Engineer: The target is a chalcone isomerase domain-containing protein from Burkholderiaceae: MLGFCLYKAELWSPQTPVSADTPFALVLKYERSVSGERMVSTGIDEMQRLAPRPIANDTLNAWREDMQRAFGDVSRGDELCGVYLPGRGARFYTNGTLKADVRDLAFARAFFGIWLDPNTRAPSLRRHLLGESP

The starting nanobody, numbered sequentially along its chain, is: EVQLVESGGRLVRTGGSLRLSCAASGRTFSIKAMGWFRQAPGKEREVVAAGLLRFGEAWHADFVKGRFTISRDNAKNTVYLQMNSLKPEDTAVYYCAAAAAGRGSGSWAYWGQGTQVTVSS

Co-folded model of the target and the binder:
């Protein structure tokens, strides 16, 4: 799935293997236009699907608002960067400009789980991001 | 194909400051991240600070937060570590490292030889 659908992805980390205690950056270079609204709704759906327990509505509303600040519309060639900071949360950049600094560790773990959880919808992308053989 | 050379390590007093430099040469166009690691005798090597060169994002380990700052000079392919409020436990060999483009998970492919920092009481 690498580079096939919407974007090419890379994962950068000061340490390997990556874990909940490891800082990392996920860089997505988009190859098609995607609306911010679609990114937010798809992300919320995936975080709910991957959650071990149902997520409370107040939490989902807070996470939706965080993502609305982080993600606007993107066009082909735009780069999104999400930075996971263990013990703190996540920071989001579009084309090198900081869009959101989300101090919510539960959100950060759930959000990056979209790509890194063993039950991700994109297992070959997950293997590539983690540096594993196909 | 990428060479990293650290400099600036020396003996300093507790409470002192020191600035380390790391110059990258060779096929530097492939470098996406640079960072600082340290290793004290008998301990595992640990990350001190790291930065994504394109986004200006920097991480600092909790044990150095507020005391050390990673920075860079893009024109010279050089990264720095400003070390303030030094403590004896900061004594270690400090290594510069770089991560190359096109790899999946960030793998630190290139390492310098290290520079010794010694903090005296």
């Amino acid at each position: 799935m690498l580079g096939f659908c919407l974007y090419k992805a890379e994962l950068w980390s000061p340490q390997t293997p990556v874990s909940a205690d490891t800082p990392f950056a996920l860089v997505l270079k988009y190859e098609r236009s995607v609306s911010g609204e679609r990114m937010v709704s798809t992300g919320i759906d995936e975080m709910q699907r991957l959650a071990p327990r149902p997520i409370a509505n107040d939490t989902l509303n807070a996470w939706r608002e965080d993502m609305q600040r982080a993600f606007g519309d993107v066009s082909r060639g735009d780069e999104l960067c999400g930075v996971y900071l263990p013990g703190r949360g996540a920071r989001f950049y579009t084309n090198g400009t900081l869009k959101a600094d989300v101090r919510d560790l539960a959100f950060a773990r759930a959000f990056f789980g979209i790509w890194l959880d063993p039950n991700t919808r994109a297992p070959s992308l997950r293997r590539h991001l983690l540096g594993e053989s196909p | 194909e990428v060479q990293l050379v650290e400099s600036g390590g020396r003996l300093v007093r507790t409470g002192g400051s020191l600035r380390l430099s790391c110059a990258a040469s060779g096929r530097t166009f492939s470098i996406k991240a640079m960072g600082w690691f340290r290793q004290a005798p008998g301990k595992e090597r640990e990350v001190v600070a790291a930065g994504l060169l394109r986004f200006g994002e920097a991480w600092h380990a909790d044990f150095v937060k507020g005391r050390f700052t990673i920075s860079r000079d893009n024109a010279k392919n050089t990264v720095y570590l400003q070390m303030n409020s030094l403590k004896p436990e900061d004594t270690a060999v400090y290594y510069c490292a770089a991560a190359a483009a096109g790899r999946g998970s960030g793998s630190w492919a290139y390492w310098g030889q290290g520079t010794q920092v010694t903090v005296s009481s």

Every structure and outcome here is predicted, with no measured binding behind it.

The first step puts tyrosine in place of Ala50 and asparagine in place of Arg54, both in the binder's CDR2. Ala50 grazes target Pro14, and Arg54 forms a salt bridge with target Glu79. Does affinity rise?

Analyst: No, predicted affinity falls, so the starting design remains the baseline. The variant has no reliable pose. Losing the charge pair or crowding position 50 could each be responsible.

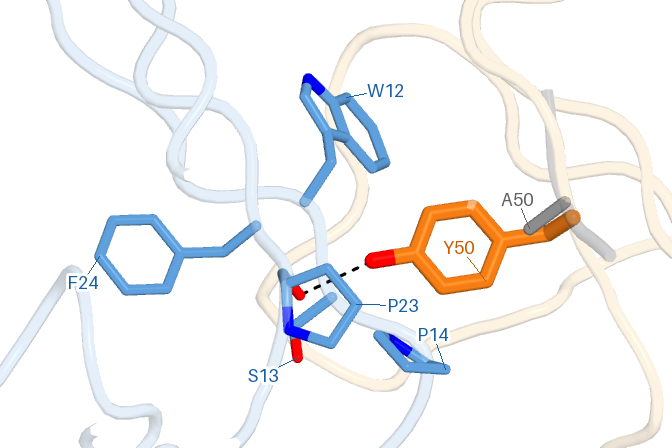
Tyrosine in place of Ala50 near target Trp12, Pro14 and Pro23, with the old side chain gray, the new one orange and target residues blue. These views use one predicted model apiece and draw its polar contacts as dashes; the discussion ignores those that don't recur across predictions.

Engineer: Next come phenylalanine in place of Lys32 in CDR1 and valine in place of Ala99 in CDR3. Both old residues rest against target Trp12. Keep, cut or indifferent?

Analyst: Indifferent; predicted binding is about flat, and the baseline stays. Both replacements still meet Trp12, as binder Ala50 now does, and Phe32 also reaches target Val27. Binder Ser105 loses its backbone hydrogen bond to target Leu129, which may offset the added packing.

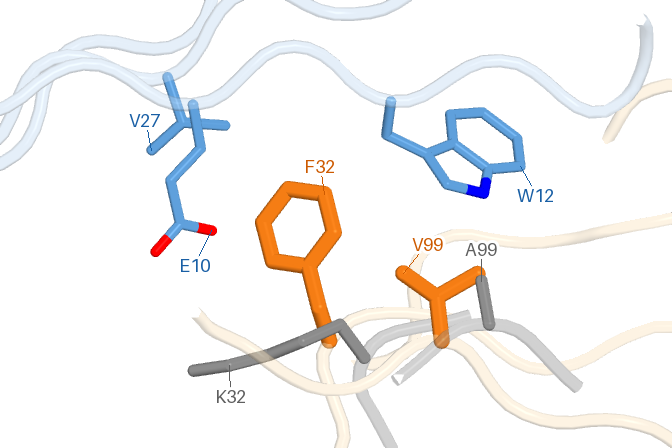
Phenylalanine in place of Lys32 and valine in place of Ala99, with target Glu10, Trp12 and Val27.

Engineer: Leu52 in CDR2 also leans on target Trp12. With isoleucine in place of Leu52, is binding stronger or weaker?

Analyst: Weaker, by prediction, so leucine stays. No dependable pose emerges. The two side chains are the same size, which suggests that isoleucine's branch next to the backbone fits poorly.

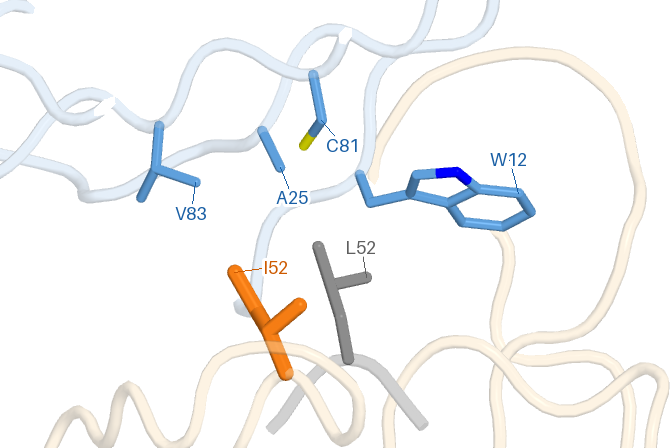
Isoleucine in place of Leu52, with target Trp12, Ala25, Cys81 and Val83.

Engineer: Take lysine in place of Ala50 and leucine in place of Phe55, in CDR2. Ala50 skims target Pro14, while Phe55 covers target Val27, Cys81, Tyr93 and Gly96. Is that an improvement on the baseline?

Analyst: No, it is a large predicted setback, and both swaps are dropped. The pose is uncertain. Burying a long, charged lysine could be costly, but its effect can't be separated from the leucine's.

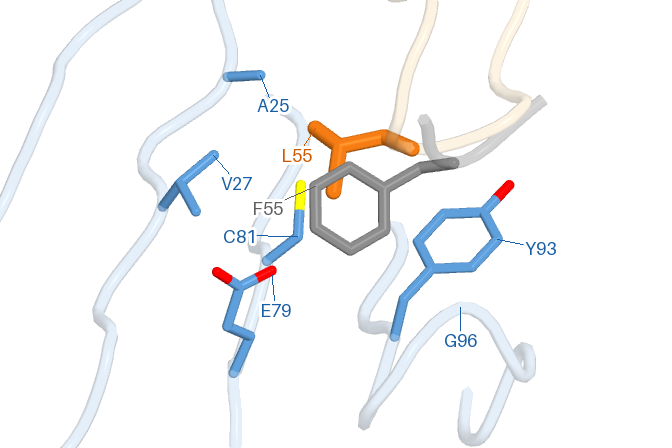
Leucine in place of Phe55, laid onto the earlier design's pose, with target Val27, Cys81, Tyr93 and Gly96.

Engineer: Trp108 in CDR3 lies against target Pro14 and hydrogen-bonds to its backbone. How does phenylalanine in place of Trp108 change binding?

Analyst: It leaves predicted binding about as is, and tryptophan stays. Phenylalanine keeps the proline contact without the hydrogen bond, so that bond seems to contribute little.

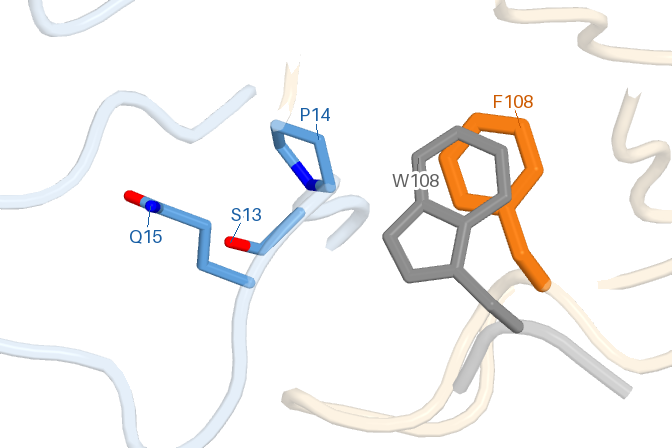
Phenylalanine in place of Trp108, with target Ser13, Pro14 and Gln15.

Engineer: Gly104 in CDR3 brushes target Glu10, Leu11, His128 and Leu129. True or false: tyrosine in place of Gly104 favors binding.

Analyst: False; computed binding is essentially unaffected, and the baseline holds. The tyrosine only grazes target Gly131, and binder Ser105 loses its backbone bond to target Leu129. The ring apparently finds little useful surface.

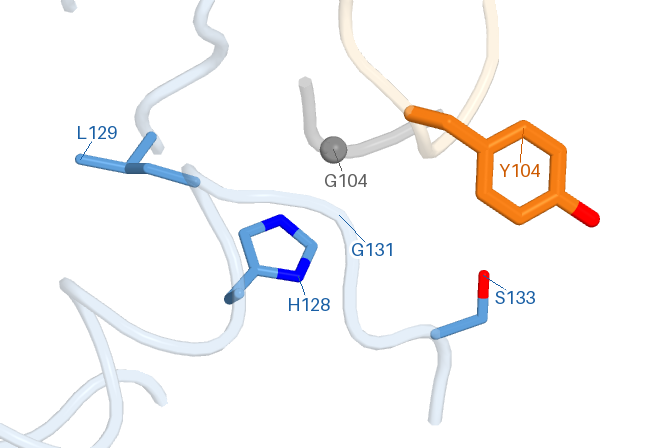
Tyrosine in place of Gly104, with target His128, Leu129 and Gly131.

Engineer: Now threonine in place of Phe55, whose ring spans target Val27, Cys81, Tyr93 and Gly96. Does this swap gain affinity?

Analyst: Yes, predicted affinity improves greatly, making this the baseline. Thr55 touches only Cys81 and Tyr93, while binder Arg54 now also packs against its target partner, Glu79. The smaller side chain may let CDR2 settle more comfortably.

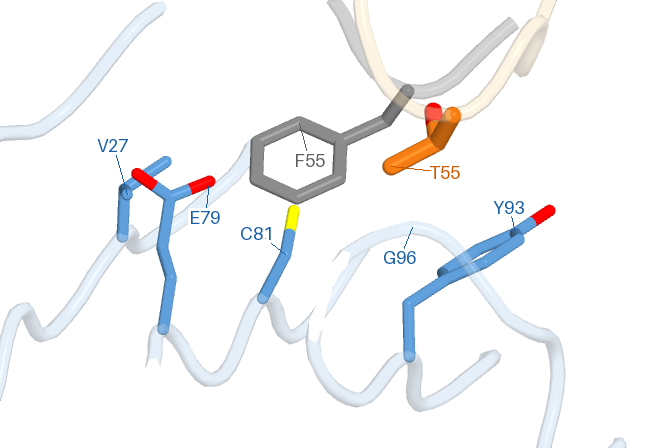
Threonine in place of Phe55, with target Val27, Glu79, Cys81 and Tyr93.

Engineer: Binder Leu52 now sits against target Trp12 and Ala25. What's your call on threonine in place of Leu52?

Analyst: Cut; predicted binding worsens sharply, with no trustworthy pose. Threonine branches next to the backbone as isoleucine does, and is also smaller and more polar. The site probably needs both leucine's shape and its hydrophobicity.

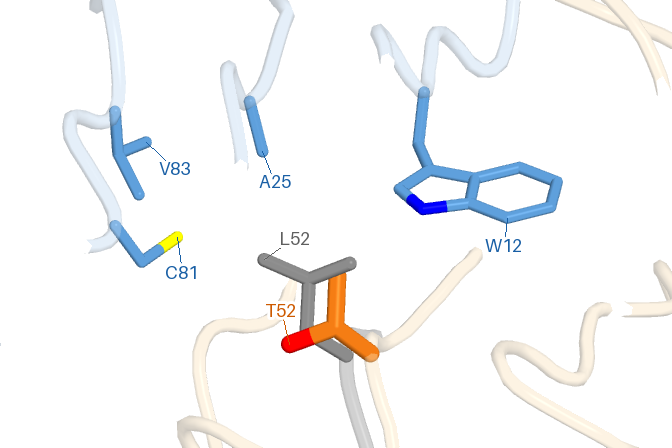
Threonine in place of Leu52, with target Trp12, Ala25, Cys81 and Val83.

Engineer: The backbone of Gly102 in CDR3 hydrogen-bonds to target Glu10. Stronger or weaker with lysine in place of Gly102?

Analyst: Weaker in the prediction, so glycine stays. Lysine finds no lasting contact despite the nearby acid, and binder framework residue Val47 comes off target Pro14. Glycine may allow a loop shape that lysine resists.

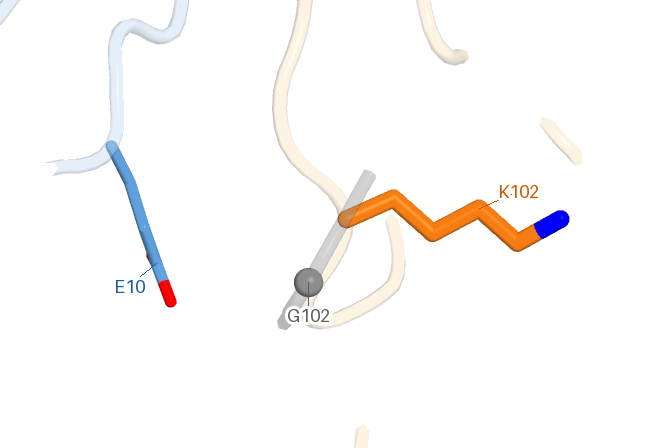
Lysine in place of Gly102, with target Glu10.

Engineer: Also in CDR3, consider leucine in place of Ser105 and tyrosine in place of Gly106. Ser105 contacts target Leu11, and Gly106 just reaches target Ser13 and Thr16. Does this beat the baseline?

Analyst: Yes, it is a predicted improvement, and both swaps carry forward. Leu105 nestles against target Leu11 and Leu130. Tyr106 lies on target Glu10 and Trp12, hydrogen-bonds to Glu10, and pairs its backbone with Leu11's.

Elsewhere in the binder, Ala33 and Ala50 take over from Lys32 and Ala99 against target Trp12, and Val47 loses target Pro14. CDR3 likely grips the target strand better, though neither swap can be credited alone.

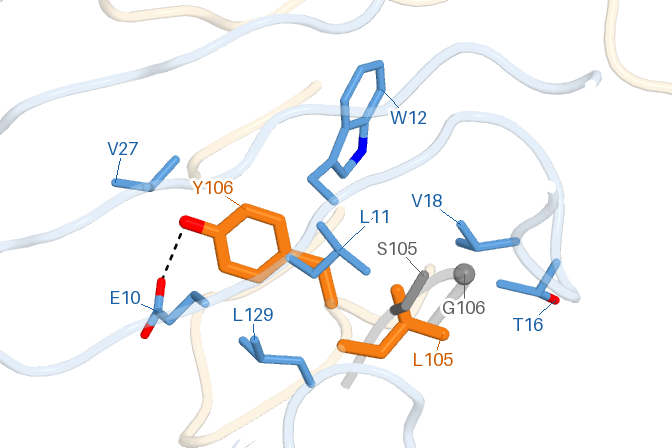
Leucine in place of Ser105 and tyrosine in place of Gly106, with target Glu10, Leu11 and Trp12.

Engineer: In CDR2, Thr55 touches target Cys81 and Tyr93, and Trp59 rests on target Pro14 and Pro23. What do valine in place of Thr55 and valine in place of Trp59 do together?

Analyst: They badly erode predicted binding, so neither is kept. Val55 retains both contacts, but Val59 loses Pro14, and binder Arg54 loses its contact with target Asn95. Valine may be too short to span both prolines, though either swap could contribute.

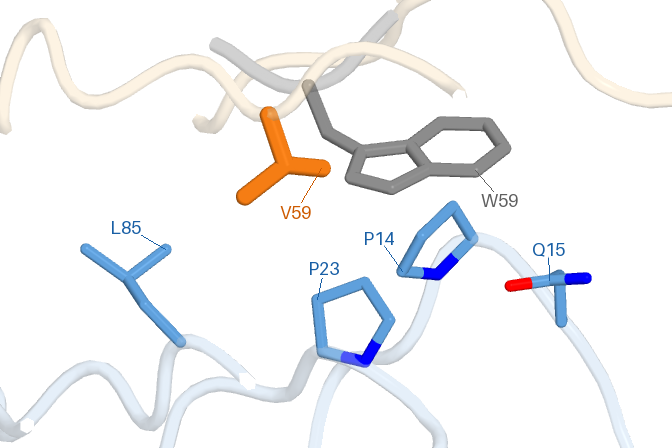
Valine in place of Trp59, with target Pro14, Pro23 and Leu85.

Engineer: True or false: isoleucine in place of Trp59 alone, over those same two target prolines, favors binding.

Analyst: False; it is expected to disfavor binding strongly, and the baseline stands. There is no reliable pose to inspect, but this single swap suggests that a branched aliphatic group can't stand in for the flat ring.

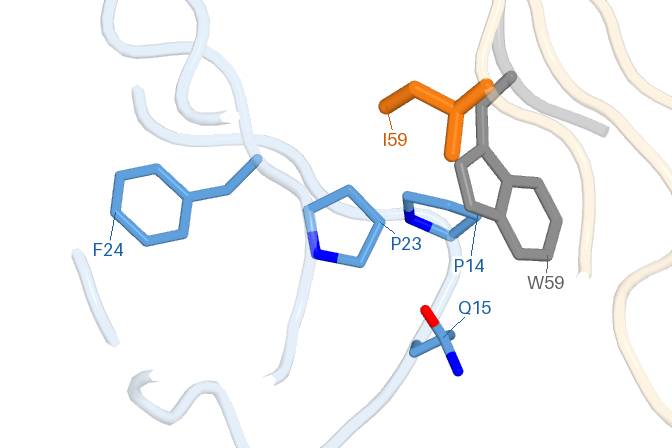
Isoleucine in place of Trp59, with target Pro14, Gln15, Pro23 and Phe24.

Engineer: Next are phenylalanine in place of Trp59 and tryptophan in place of Tyr106. Trp59 covers the target prolines, while Tyr106 engages target Glu10, Leu11 and Trp12. Is there a gain in affinity?

Analyst: Yes, modelled affinity improves, and this becomes the baseline. Phe59 keeps both prolines and adds target Trp12, Val83 and Leu85. Trp106 preserves the tyrosine's interactions and adds target Val27, while binder Leu105 picks up target Gly131. The smaller ring may seat deeper and the larger reach farther, but their shares are unresolved.

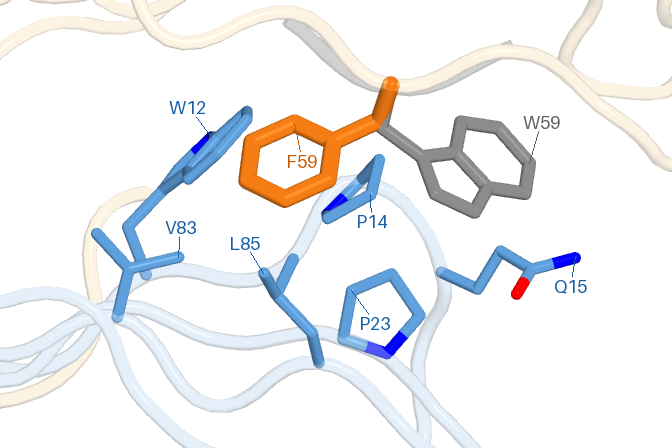
Phenylalanine in place of Trp59, with target Trp12, Pro14, Pro23, Val83 and Leu85.

Engineer: Ala33 in CDR1 and Trp108 in CDR3 now both press on target Trp12. Glycine in place of Ala33 with tyrosine in place of Trp108: keep, cut or indifferent?

Analyst: Cut; predicted binding worsens. Gly33 makes no stable contact, Tyr108 trades packing for a hydrogen bond to Trp12, and binder Ala50 gains target Pro14. Those additions probably don't repay the lost nonpolar cover around Trp12.

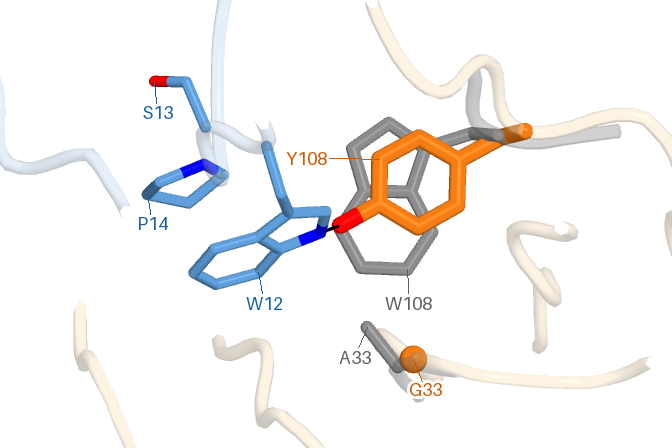
Glycine in place of Ala33 and tyrosine in place of Trp108, with target Trp12, Ser13 and Pro14.

Engineer: Take serine in place of Thr55 and serine in place of Leu105. Thr55 meets target Cys81 and Tyr93, and Leu105 meets target Leu11, Leu130 and Gly131. Stronger or weaker?

Analyst: Much weaker, as computed, so the baseline stays. Ser55 keeps only Tyr93, Ser105 merely brushes target Leu11 and Leu129, and binder Gly104 loses its backbone hydrogen bond to target His128. Stripping nonpolar surface from two sites is the likely cost.

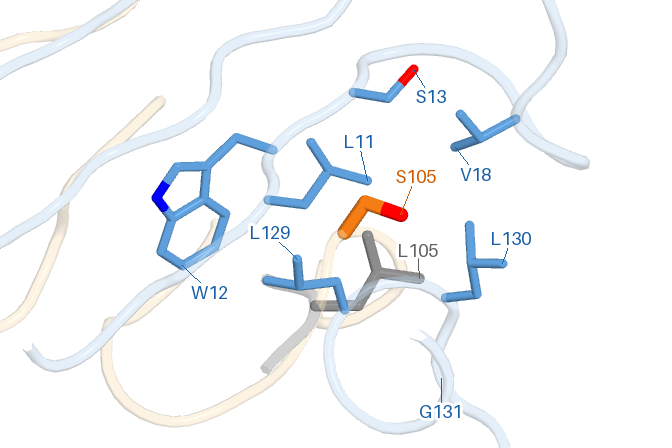
Serine in place of Leu105, with target Leu11, Leu129, Leu130 and Gly131.

Engineer: Does tryptophan in place of Leu105, at that patch of target Leu11, Leu130 and Gly131, improve on the baseline?

Analyst: No, predicted binding goes backward, and leucine stays. The ring keeps Leu11 but exchanges the other two for target Ser13, Thr16 and Val18. It may be too bulky for leucine's niche.

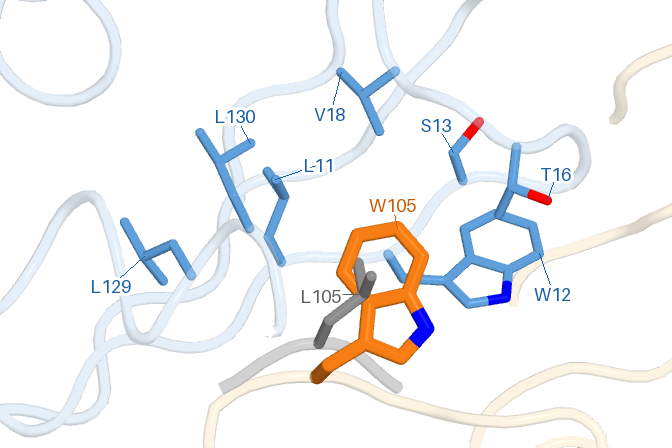
Tryptophan in place of Leu105, with target Leu11, Ser13, Thr16, Val18 and Leu130.

Engineer: Glu57 in CDR2 forms a salt bridge with target Arg91, lies against target Val83 and Tyr93, and hydrogen-bonds to Tyr93. Ala99 in CDR3 grazes target Trp12. How do serine in place of Glu57 and glutamate in place of Ala99 change binding?

Analyst: They severely erode predicted binding, and neither carries forward. No convincing pose results. Serine can't supply the salt bridge, and a charge beside Trp12 may be unwelcome, so either could be to blame.

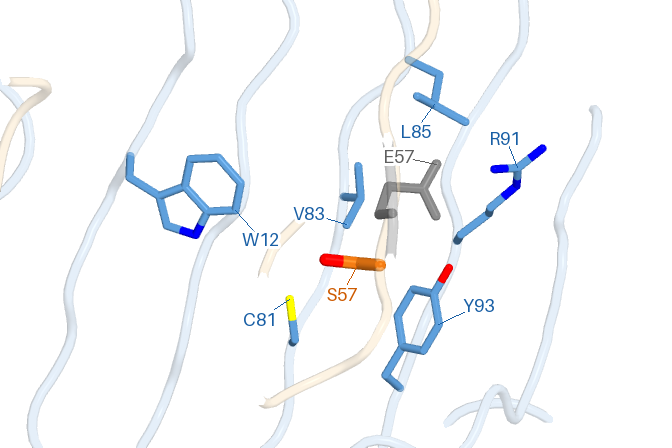
Serine in place of Glu57, with target Val83, Arg91 and Tyr93.

Engineer: Which design comes out best overall?

Analyst: The one carrying Thr55, Phe59, Leu105 and Trp106, predicted to bind far better than the start, with a confidently modelled interface. Its sequence is: EVQLVESGGRLVRTGGSLRLSCAASGRTFSIKAMGWFRQAPGKEREVVAAGLLRTGEAFHADFVKGRFTISRDNAKNTVYLQMNSLKPEDTAVYYCAAAAAGRGLWSWAYWGQGTQVTVSS

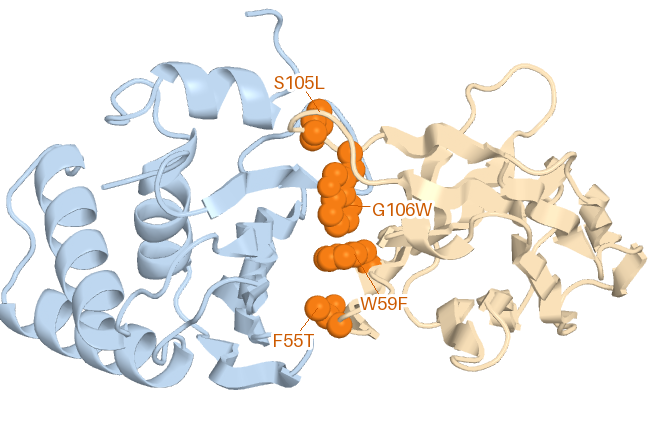
The whole final complex, with the target pale blue, the binder pale orange and side chains that differ from the start as orange spheres.

Engineer: What does this target want from a binder?

Analyst: The predictions favor nonpolar cover around target Trp12, supplied by binder Ala33, Ala50, Leu52, Phe59, Trp106 and Trp108. In CDR2, they favor leucine at 52, compact threonine at 55 and an aromatic ring at 59, with Arg54 and Glu57 pairing with target Glu79 and Arg91. In CDR3, they favor glycine at 102, leucine at 105 against target Leu11 and Leu130, and a large aromatic at 106 that can hydrogen-bond to target Glu10.

They argue against branching next to the backbone at binder positions 52 and 59, phenylalanine at 55, lysine at 102 and tryptophan at 105. Bulky residues at 50, serine at 55 or 105, thinner packing at 33 and 108, an acid at 99 and the loss of either salt bridge also look unfavorable, though that evidence comes only from paired swaps.